Antibody Fv substitutions against clostridial BamE

A phenylalanine on a helix of the target, outer membrane protein assembly factor BamE from Clostridia, meets both chains of the starting antibody Fv. All structures here are models, and each outcome reflects a computed assessment of the interface, not a measured affinity.

Target: MKEFVWKHKKLTVIGFAILFFFSRNIIIHTFSTEKWEKYPENRVDMVDDLLEKNELLGMTKQEVFLLLGQPTENAYFKTENNMVYYLGPERGLIRIDSEWLVLEIQENRVSKVDICRD

Starting Fv: VH: EVQLVESGGDLVKPGGSLKLSCAASGFDFDDYQMSWVRQTPDKRLEWVATIGQGGIDKYYPDTVKGRFTISRDNAKNTLYLQMSSLKSEDTAMYYCTRNLKLGSISLYVMEYWGQGTSVTVSS VL: NIMMTQSPSSLAVSAGEKVTMNCKSSQSLSLDDDGNYFLAWYQQKPGQSPKLLIYWASTRQSGVPDRFTGSGSGTDFTLTISSVQTEDLAVYYCHQFLFESPRTFGGGTKLEIK

Modelled complex:
């Protein structure tokens, strides 16, 4: 009886830890406009989900603006014909540079989507 | 009750610098985009700056870009406007605003306004 | 920049009268045919800060009396006060919040009560 109870407690704790890890991982990596707006430094964690769920190529500037908000001011990669969004510190062990979402615009539509490091 | 109280307005000479503050209370400050809007002596309203909830996304019209810096301290519930290279045309009453989101993160109007703080730039 | 032109610059009416004031933008304040217009109205009473009255051209902010009505489309917008009260003495500003552009305000319409 006590060994069975100990075995079940161990398995239950391990099961909760696995569920907690997966639940937290899903939340962190799921795109939402609320998180995108409130926590720009964490956009690196959700940008892959953004790109998977949204076909940015061919969107108008207006559609992008409504989805992602105003482009980042004074952005390193800004040119006359693009929209640039700060994504946060680069992913990886040593985070010296930043990552950026760079959308090239031709005739009011996204013509190219890149993730760049500065 | 939502309250926005601006301070730091003063008389300064052209080329000078000034830092305005806006103390916020009565709401969760870090959930709201904030702006500065100024009213010139002829009573015209001019948008000056907007800052996102996290304090990273900042936007300015060309008239102040490079001279003004909006910032916020969410731990102190305070919005700031650092002004430099001040000109006589910067003379105005400066209001801080809490913005109302209109269904998209890009669409805001100024829902709540403080009482304003007066800045005069004169020789 | 989108220019916002208000008319008249001032007017005076008796309490209880209907007031109409106009706002015109230099370009359309709609993205398409969806009927959403990126226009707001603000009221500034003497000695006070501006107060949001209307957004989306016709939606009243909470607490704004029914006598205030916003209307219009495209580039031409109207604020109407159906029965002016003495406390409506103010300057009224239109404001465009179309994305991409710097936010701009009209020059104001001053309403006086005779």
């Amino acid at each position: 009886m006590k060994e069975f109870v100990w075995k079940h407690k161990k398995l239950t704790v391990i099961g909760f830890a696995i569920l907690f890890f997966f639940s937290r991982n899903i939340i962190i990596h799921t795109f939402s406009t609320e998180k995108w707006e409130k926590y720009p430094e964490n956009r690196v964690d959700m940008v892959d989900d953004l790109l998977e769920k949204n076909e940015l190529l061919g969107m108008t500037k207006q559609e992008v603006f409504l989805l992602l908000g105003q482009p980042t001011e004074n952005a390193y990669f800004k040119t006359e014909n693009n929209m640039v969004y700060y994504l946060g510190p680069e992913r990886g062990l040593i985070r010296i540079d930043s990552e950026w979402l760079v959308l090239e615009i031709q005739e009011n539509r996204v013509s190219k989507v890149d993730i760049c490091r500065d | 009750e939502v309250q926005l109280v601006e301070s730091g307005g003063d008389l300064v000479k052209p080329g000078g610098s000034l830092k305005l503050s806006c103390a916020a209370s009565g709401f969760d400050f870090d959930d709201y985009q904030m702006s500065w809007v100024r009213q010139t002596p002829d009573k015209r309203l001019e948008w000056v700056a907007t800052i996102g909830q996290g304090g990273i996304d900042k936007y300015y019209p060309d008239t102040v870009k490079g001279r003004f810096t909006i910032s916020r301290d969410n731990a102190k519930n305070t919005l700031y406007l650092q002004m430099s290279s001040l000109k006589s045309e910067d003379t105005a009453m400066y209001y801080c605003t809490r913005n109302l989101k209109l269904g998209s993160i890009s669409l805001y109007v100024m829902e709540y306004w403080g009482q304003g703080t007066s800045v005069t730039v004169s020789s | 920049n989108i220019m916002m032109t208000q008319s008249p610059s001032s007017l005076a009416v008796s309490a209880g009268e209907k007031v109409t004031m106009n706002c015109k933008s230099s370009q359309s304040l709609s993205l398409d045919d969806d009927g959403n217009y990126f226009l707001a109205w603000y009221q500034q009473k003497p000695g006070q800060s501006p107060k949001l009255l209307i957004y989306w051209a016709s939606t009243r902010q909470s607490g704004v009396p029914d006598r205030f009505t916003g209307s219009g489309s495209g580039t031409d917008f109207t604020l109407t006060i159906s029965s002016v009260q003495t406390e409506d003495l103010a300057v009224y500003y239109c404001h465009q919040f179309l994305f991409e552009s710097p936010r701009t305000f009209g020059g104001g319409t001053k309403l006086e009560i005779k």

Binder residues carry H: for the heavy chain or L: for the light, and unprefixed residues are the target's. Numbering is sequential along each chain. At the start, CDR-H3 lies against Thr33, Glu37, Phe65 and Leu66, CDR-H2 reaches Glu37, Arg43 and Gln70, and the light chain touches Gln62 and Phe65. Each step modifies the baseline, the best design so far.

Step 1, H:p.Asp57Pro + H:p.Ile105His + H:p.Leu107Pro, is predicted to impair binding. The prolines give up a salt bridge to Arg43 and packing against Leu66. H:His105 hydrogen-bonds to the Phe65 and Leu66 backbone but leaves Thr33 and Glu37, and the pose shifts, breaking salt bridges to Glu37 and Glu73. The baseline stands.

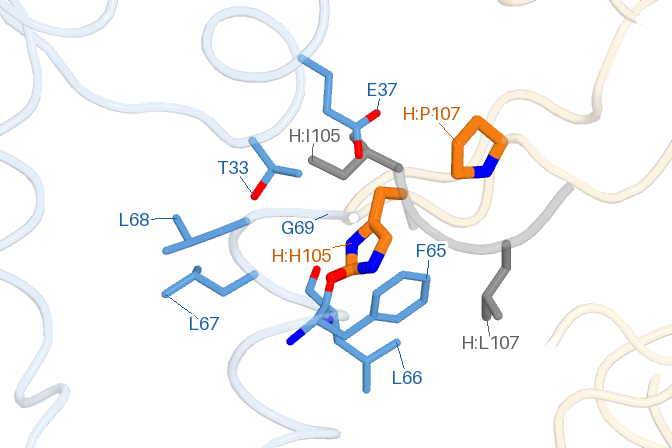
H:p.Ile105His + H:p.Leu107Pro near Thr33, Glu37, Phe65 and Leu66, with old side chains gray, new ones orange and target residues blue. Only one of the repeated predictions is pictured each time, with dashes for its possible hydrogen bonds; a bond that most other predictions lack is treated as absent in the text.

Step 2, H:p.Gln53Tyr, is predicted to weaken binding and is dropped. The ring still rests against Glu37 and Lys38, but the glutamine's hydrogen bond to Glu37 is gone. Packing alone apparently cannot replace an amide placed to meet that carboxylate.

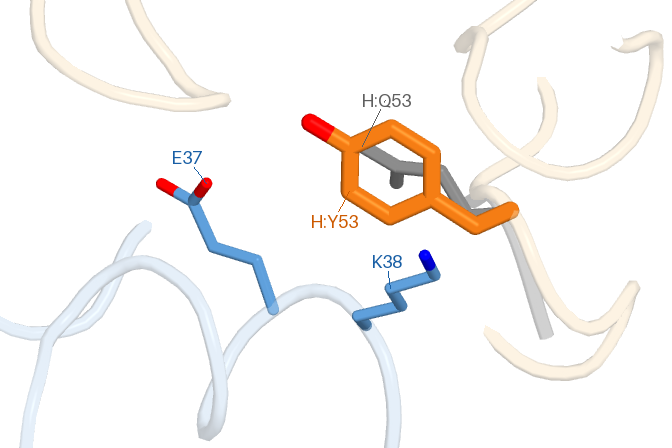
H:p.Gln53Tyr beside Glu37 and Lys38.

Step 3, H:p.Ser104Gly + H:p.Ser106Arg, is predicted to improve binding and becomes the baseline. The serines' hydrogen bonds to the Leu66 and Phe65 backbone vanish, and both replacements only graze the Glu34 area. The pose shifts, however, bringing L:Leu31 against Lys61 and L:Asp32 into a hydrogen bond with Thr60. The benefit may lie in this repositioning.

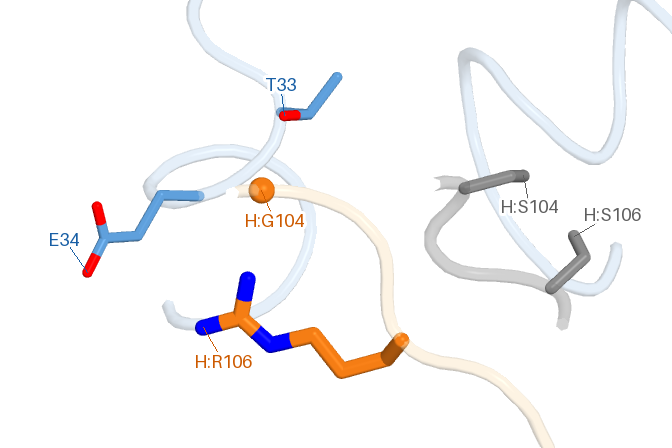
H:p.Ser104Gly + H:p.Ser106Arg near Thr33 and Glu34, with the old binder superposed on the new pose.

Step 4, H:p.Asp57Met + L:p.Asp34Tyr + L:p.Phe99Ile, is expected to give a much weaker binder and is discarded. The original residues supply the Arg43 salt bridge, a Gln62 hydrogen bond and aromatic packing against Lys61, Gln62 and Phe65. The variant cannot be placed reliably, so its contacts are unknown.

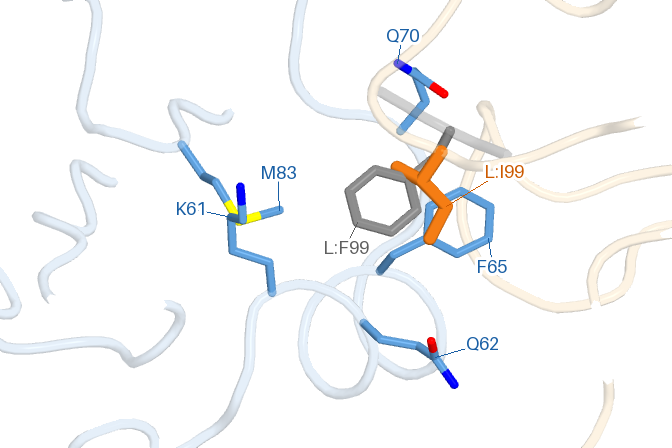
L:p.Phe99Ile overlaid on the earlier pose, near Lys61, Gln62, Phe65 and Met83.

With step 5, H:p.Asp30Ser + H:p.Gly103Asn + L:p.Asn36Lys, predicted binding is stronger, and all three are kept. H:Ser30 trades a salt bridge with Lys38 for a hydrogen bond, H:Asn103 has no stable contact, and L:Lys36 only brushes Gln62. L:Leu31 moves from Lys61 to Gln62. These small changes do not clearly explain the gain.

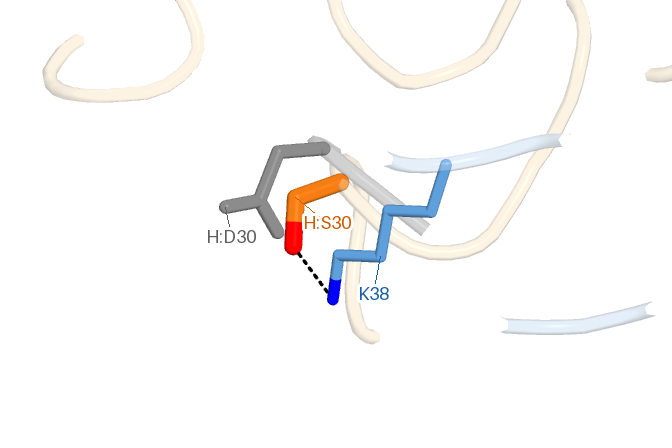
H:p.Asp30Ser beside Lys38.

Step 6, H:p.Gly54Tyr + H:p.Arg106Ile + L:p.Lys36Gly, is predicted to weaken binding and is set aside. In the baseline, H:Arg106 now forms salt bridges with Glu34 and Glu37, which isoleucine cannot make. H:Tyr54 adds packing against Lys38 and Tyr39, but H:Ser30 releases Lys38 and H:Asp57 releases Arg43. Together, the polar losses may outweigh the added packing.

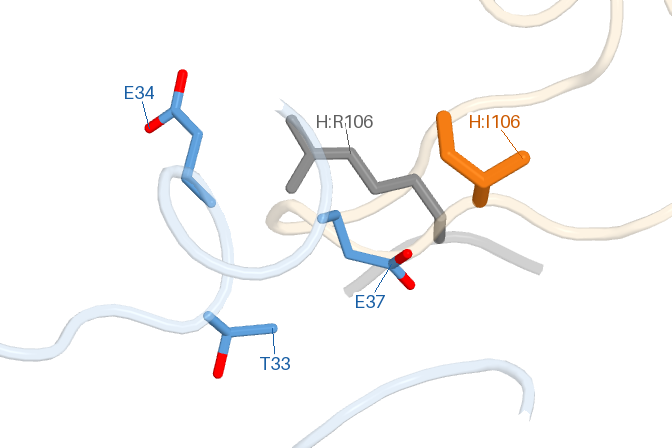
H:p.Arg106Ile near Thr33, Glu34 and Glu37.

For step 7, H:p.Tyr108Trp + L:p.Leu31Ser + L:p.Phe99Tyr, predicted binding is far weaker. H:Trp108 loses Phe65 and a hydrogen bond to the Gln70 backbone. L:Ser31 loses the leucine's Gln62 packing and backbone hydrogen bond to Asn108, while L:Tyr99 keeps Phe65 but leaves Lys61 and Met83. No single cause can be separated, and none of the three is kept.

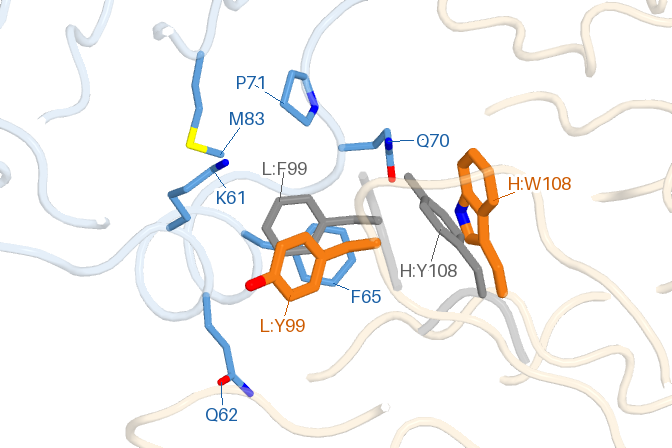
H:p.Tyr108Trp + L:p.Phe99Tyr among Lys61, Phe65, Gln70 and Met83.

Step 8, H:p.Tyr59Asn + L:p.Asp34Leu + L:p.Phe38Ile, is predicted to impair binding greatly, leaving the baseline unchanged. H:Asn59 hydrogen-bonds to Glu73 but seems too short for the Gln70 and Pro71 backbone that tyrosine reaches. L:Leu34 cannot keep the aspartate's hydrogen bond to Gln62, and L:Ile38 loses the ring contact with Phe65.

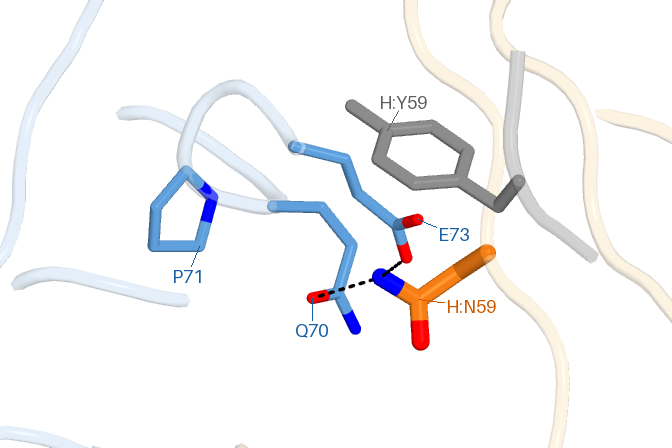
H:p.Tyr59Asn beside Gln70, Pro71 and Glu73.

The step 9 variant, H:p.Tyr59Phe + L:p.Asp32Tyr, is expected to be a far weaker binder and is dropped. It removes the hydroxyl that bonds to the Gln70 and Pro71 backbone, along with an aspartate that bonds to Thr60 and Asn108. Either loss could matter, but no dependable model of the complex emerges.

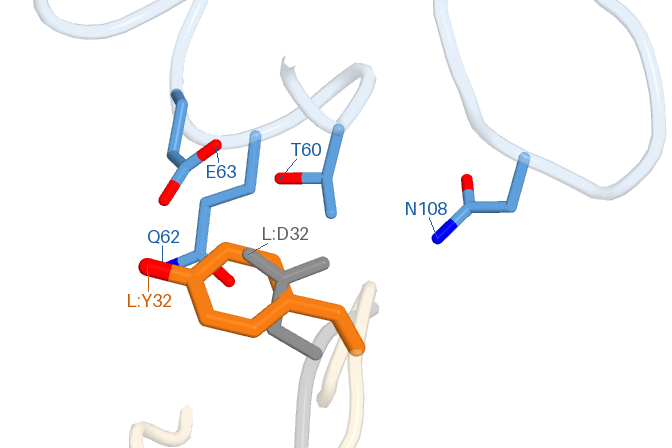
L:p.Asp32Tyr near Thr60, Gln62, Glu63 and Asn108.

Step 10, H:p.Gly54Thr + L:p.Phe38Tyr + L:p.Phe99Val, is predicted to weaken binding sharply and is not retained. In the baseline, the glycine scarcely reaches Lys38, while both phenylalanines lie against Gln62 and Phe65. Disturbing this aromatic pair is a plausible cause, although the variant's placement is too uncertain to tell.

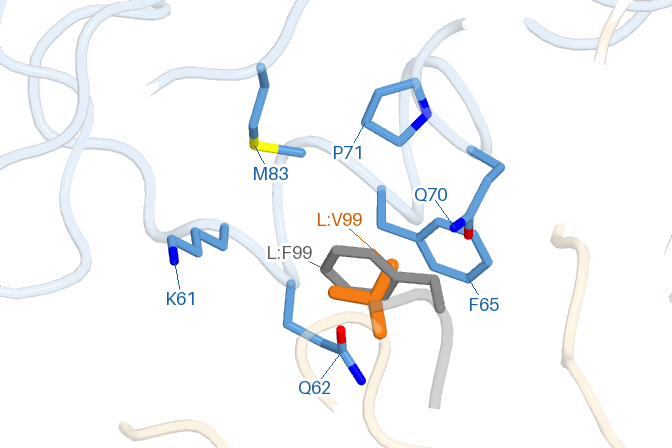
L:p.Phe99Val near Lys61, Gln62, Phe65 and Met83.

After step 11, H:p.Arg106Asp + H:p.Tyr108Leu + L:p.Phe38Leu, predicted binding is about the same, so the baseline stays. H:Asp106 gives up the arginine's salt bridges and sits near the like-charged Glu37, yet hydrogen-bonds to it through its backbone. H:Leu108 still contacts Phe65 and Gln70, whereas L:Leu38 leaves Phe65. New packing of H:Ile105 against Thr33 and Glu37 may offset the losses.

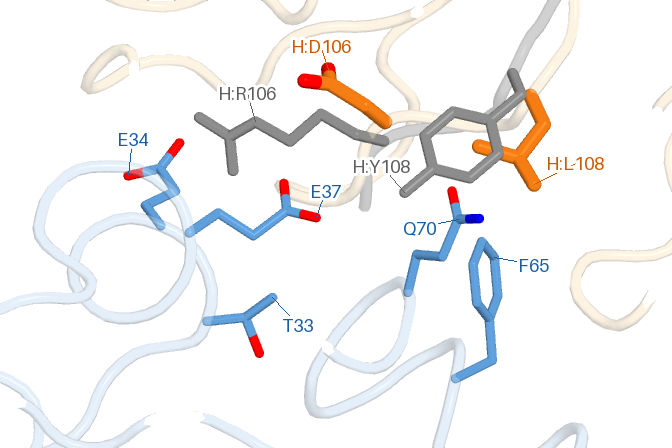
H:p.Arg106Asp + H:p.Tyr108Leu near Glu34, Glu37, Phe65 and Gln70.

Step 12, H:p.Leu107Ser + L:p.Arg103Lys, is predicted to impair binding severely and is discarded. The leucine has only a faint Leu66 contact to lose. Lysine preserves the arginine's charge but not its hydrogen bond to Gln70, which may need the longer guanidinium side chain. L:Asp32 also detaches from Thr60 and Gln62.

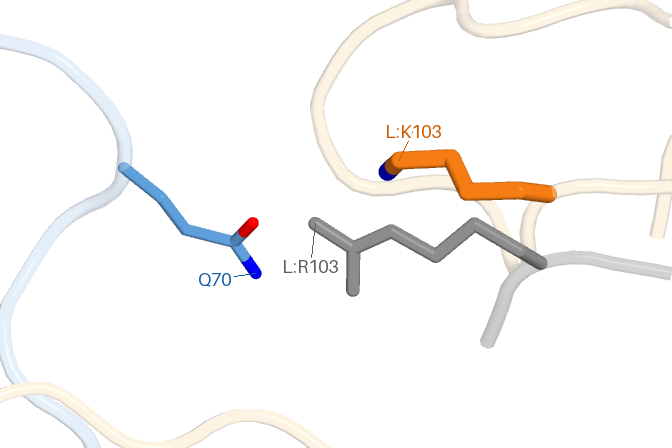
L:p.Arg103Lys beside Gln70.

With step 13, H:p.Ser30Asp + H:p.Gly104Ser + L:p.Leu31Ser, predicted binding is much weaker, and the baseline holds. H:Asp30 regains its Lys38 salt bridge, but H:Ser104 only skims Thr33 and Leu66. L:Ser31 again loosens contact with Gln62 and loses Asn108, and light-chain hydrogen bonds to Gln62 and Gln70 disappear. The parallel with step 7 suggests that the leucine supports this region.

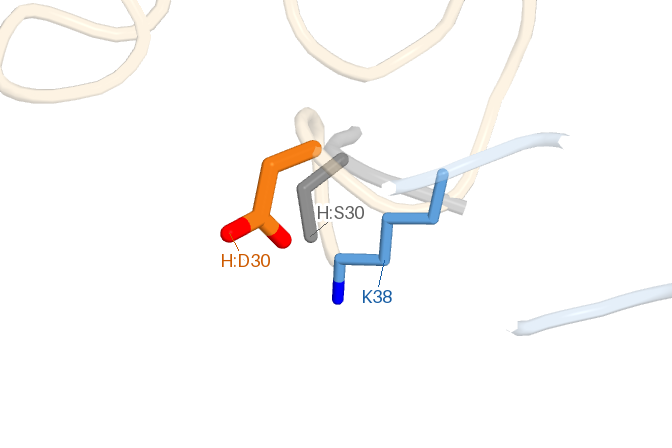
H:p.Ser30Asp beside Lys38.

Step 14, H:p.Arg106Ser, is predicted to strengthen binding and is carried forward. Salt bridges to Glu34 and Glu37 give way to hydrogen bonds to Glu37 from the serine's backbone and hydroxyl. H:Ile105 gains Thr33 and Gly69, and H:Leu107 gains Phe65. A small residue probably lets the loop settle closer, which seems to count for more here than opposite charge.

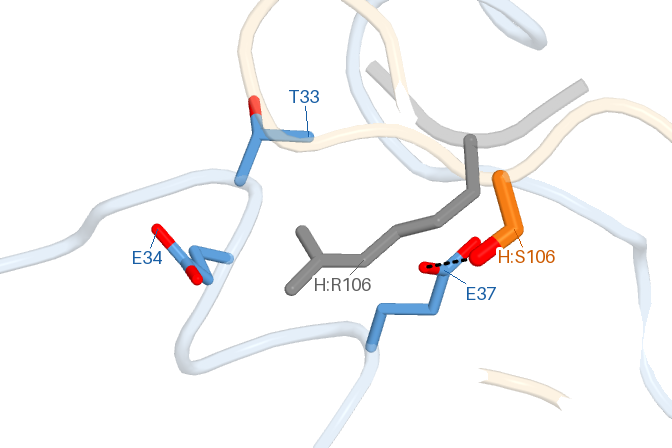
H:p.Arg106Ser near Thr33, Glu34 and Glu37.

Step 15, H:p.Ile105Thr + L:p.Phe38His + L:p.Phe99Gly, is expected to give a much weaker binder and is dropped. H:Thr105 keeps Thr33 but loses Gly69, and L:His38 leaves Phe65. L:Gly99 removes a ring that spans Lys61, Gln62, Phe65 and Met83. The loss of so much nonpolar packing is the likely cost.

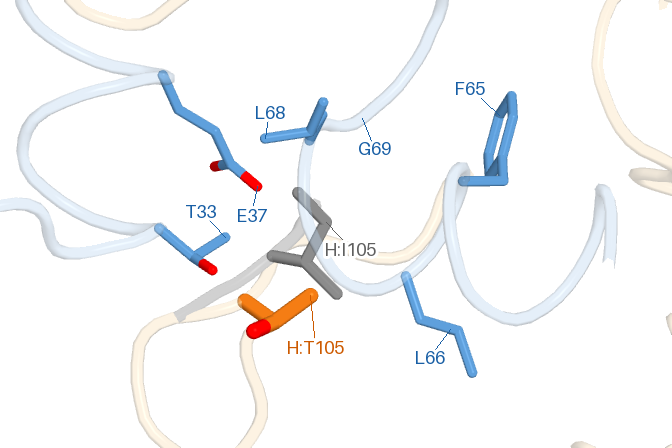
H:p.Ile105Thr near Thr33, Glu37, Leu66 and Gly69.

Step 16, H:p.Gly104Asp + H:p.Tyr108Glu + L:p.Leu39Phe, is predicted to improve binding and becomes the baseline. H:Asp104 settles against Thr33 and Glu34 despite the like charge, H:Glu108 gives up the tyrosine's hold on Gln70, and L:Phe39 has no lasting target contact. The gain may be indirect, since H:Ile105 now meets Glu37 and L:Lys36 lies against Gln62.

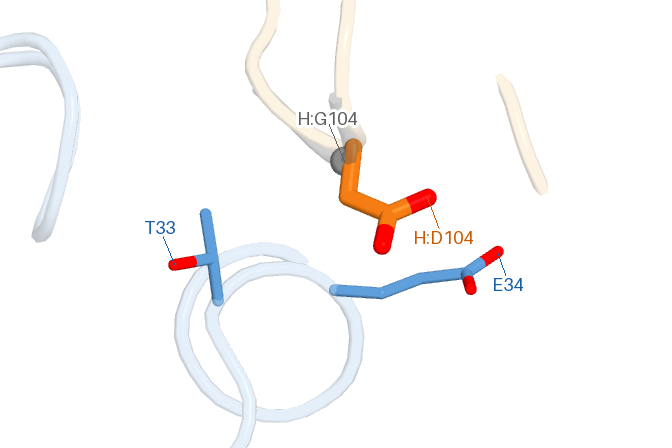
H:p.Gly104Asp beside Thr33 and Glu34.

For step 17, H:p.Ile105Ala + L:p.Phe38Pro + L:p.Glu100Asp, predicted binding is far weaker, and the set is discarded. Alanine hardly reaches the surface that isoleucine covers across Thr33, Glu37, Leu66 and Gly69. Proline loses Gln62 and Phe65, and the shorter L:Asp100 keeps the Lys61 salt bridge without the packing. All three remove contact surface, which probably explains the result.

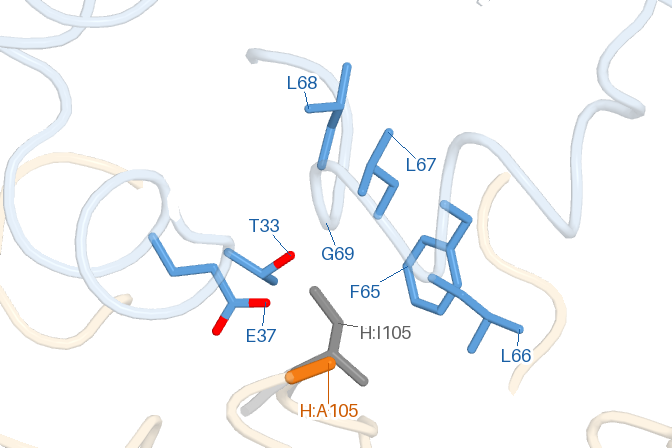
H:p.Ile105Ala near Thr33, Glu37, Leu66 and Gly69.

The best design overall is that of step 16, which is expected to be a far stronger binder than the start. Its net changes are H:p.Asp30Ser + H:p.Gly103Asn + H:p.Ser104Asp + H:p.Tyr108Glu + L:p.Asn36Lys + L:p.Leu39Phe.

Final Fv: VH: EVQLVESGGDLVKPGGSLKLSCAASGFDFSDYQMSWVRQTPDKRLEWVATIGQGGIDKYYPDTVKGRFTISRDNAKNTLYLQMSSLKSEDTAMYYCTRNLKLNDISLEVMEYWGQGTSVTVSS VL: NIMMTQSPSSLAVSAGEKVTMNCKSSQSLSLDDDGKYFFAWYQQKPGQSPKLLIYWASTRQSGVPDRFTGSGSGTDFTLTISSVQTEDLAVYYCHQFLFESPRTFGGGTKLEIK

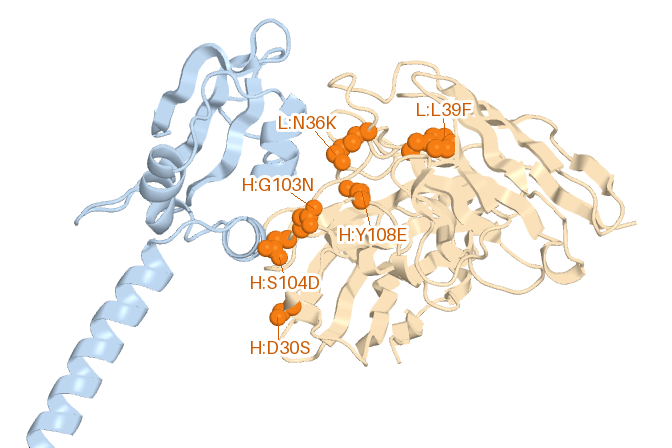
The final complex, with the target pale blue, the binder pale orange and side chains that differ from the start as orange spheres.

Against this target, the predictions favor a nonpolar center with a polar rim. Phenylalanines at L:38 and L:99 join H:Leu107 around Phe65, L:Leu31 covers Gln62, and the bulky aliphatic H:Ile105 spans Thr33, Glu37, Leu66 and Gly69. At Glu37, single substitutions favor neutral hydrogen-bond donors that fit the space: glutamine over tyrosine at H:53, and serine over arginine at H:106 in the shifted pose.

Around the rim, the favored models keep the H:Tyr59 hydroxyl on the Gln70 and Pro71 backbone, L:Arg103 on Gln70, and aspartates at L:32 and L:34 on Thr60 and Gln62. Salt bridges join H:Asp31 to Lys38, H:Asp57 to Arg43, H:Lys65 to Glu73, H:Lys101 to Glu34 and L:Glu100 to Lys61. H:108 needs no aromatic ring.

The predictions argue against shrinking H:Ile105 or L:Leu31, replacing L:Phe99 even with tyrosine, putting prolines at contact positions, stripping these rim hydrogen bonds, or adding a salt bridge at the expense of close packing. Most of this evidence comes from combined substitutions, so it is firmer for groups of contacts than for any one residue.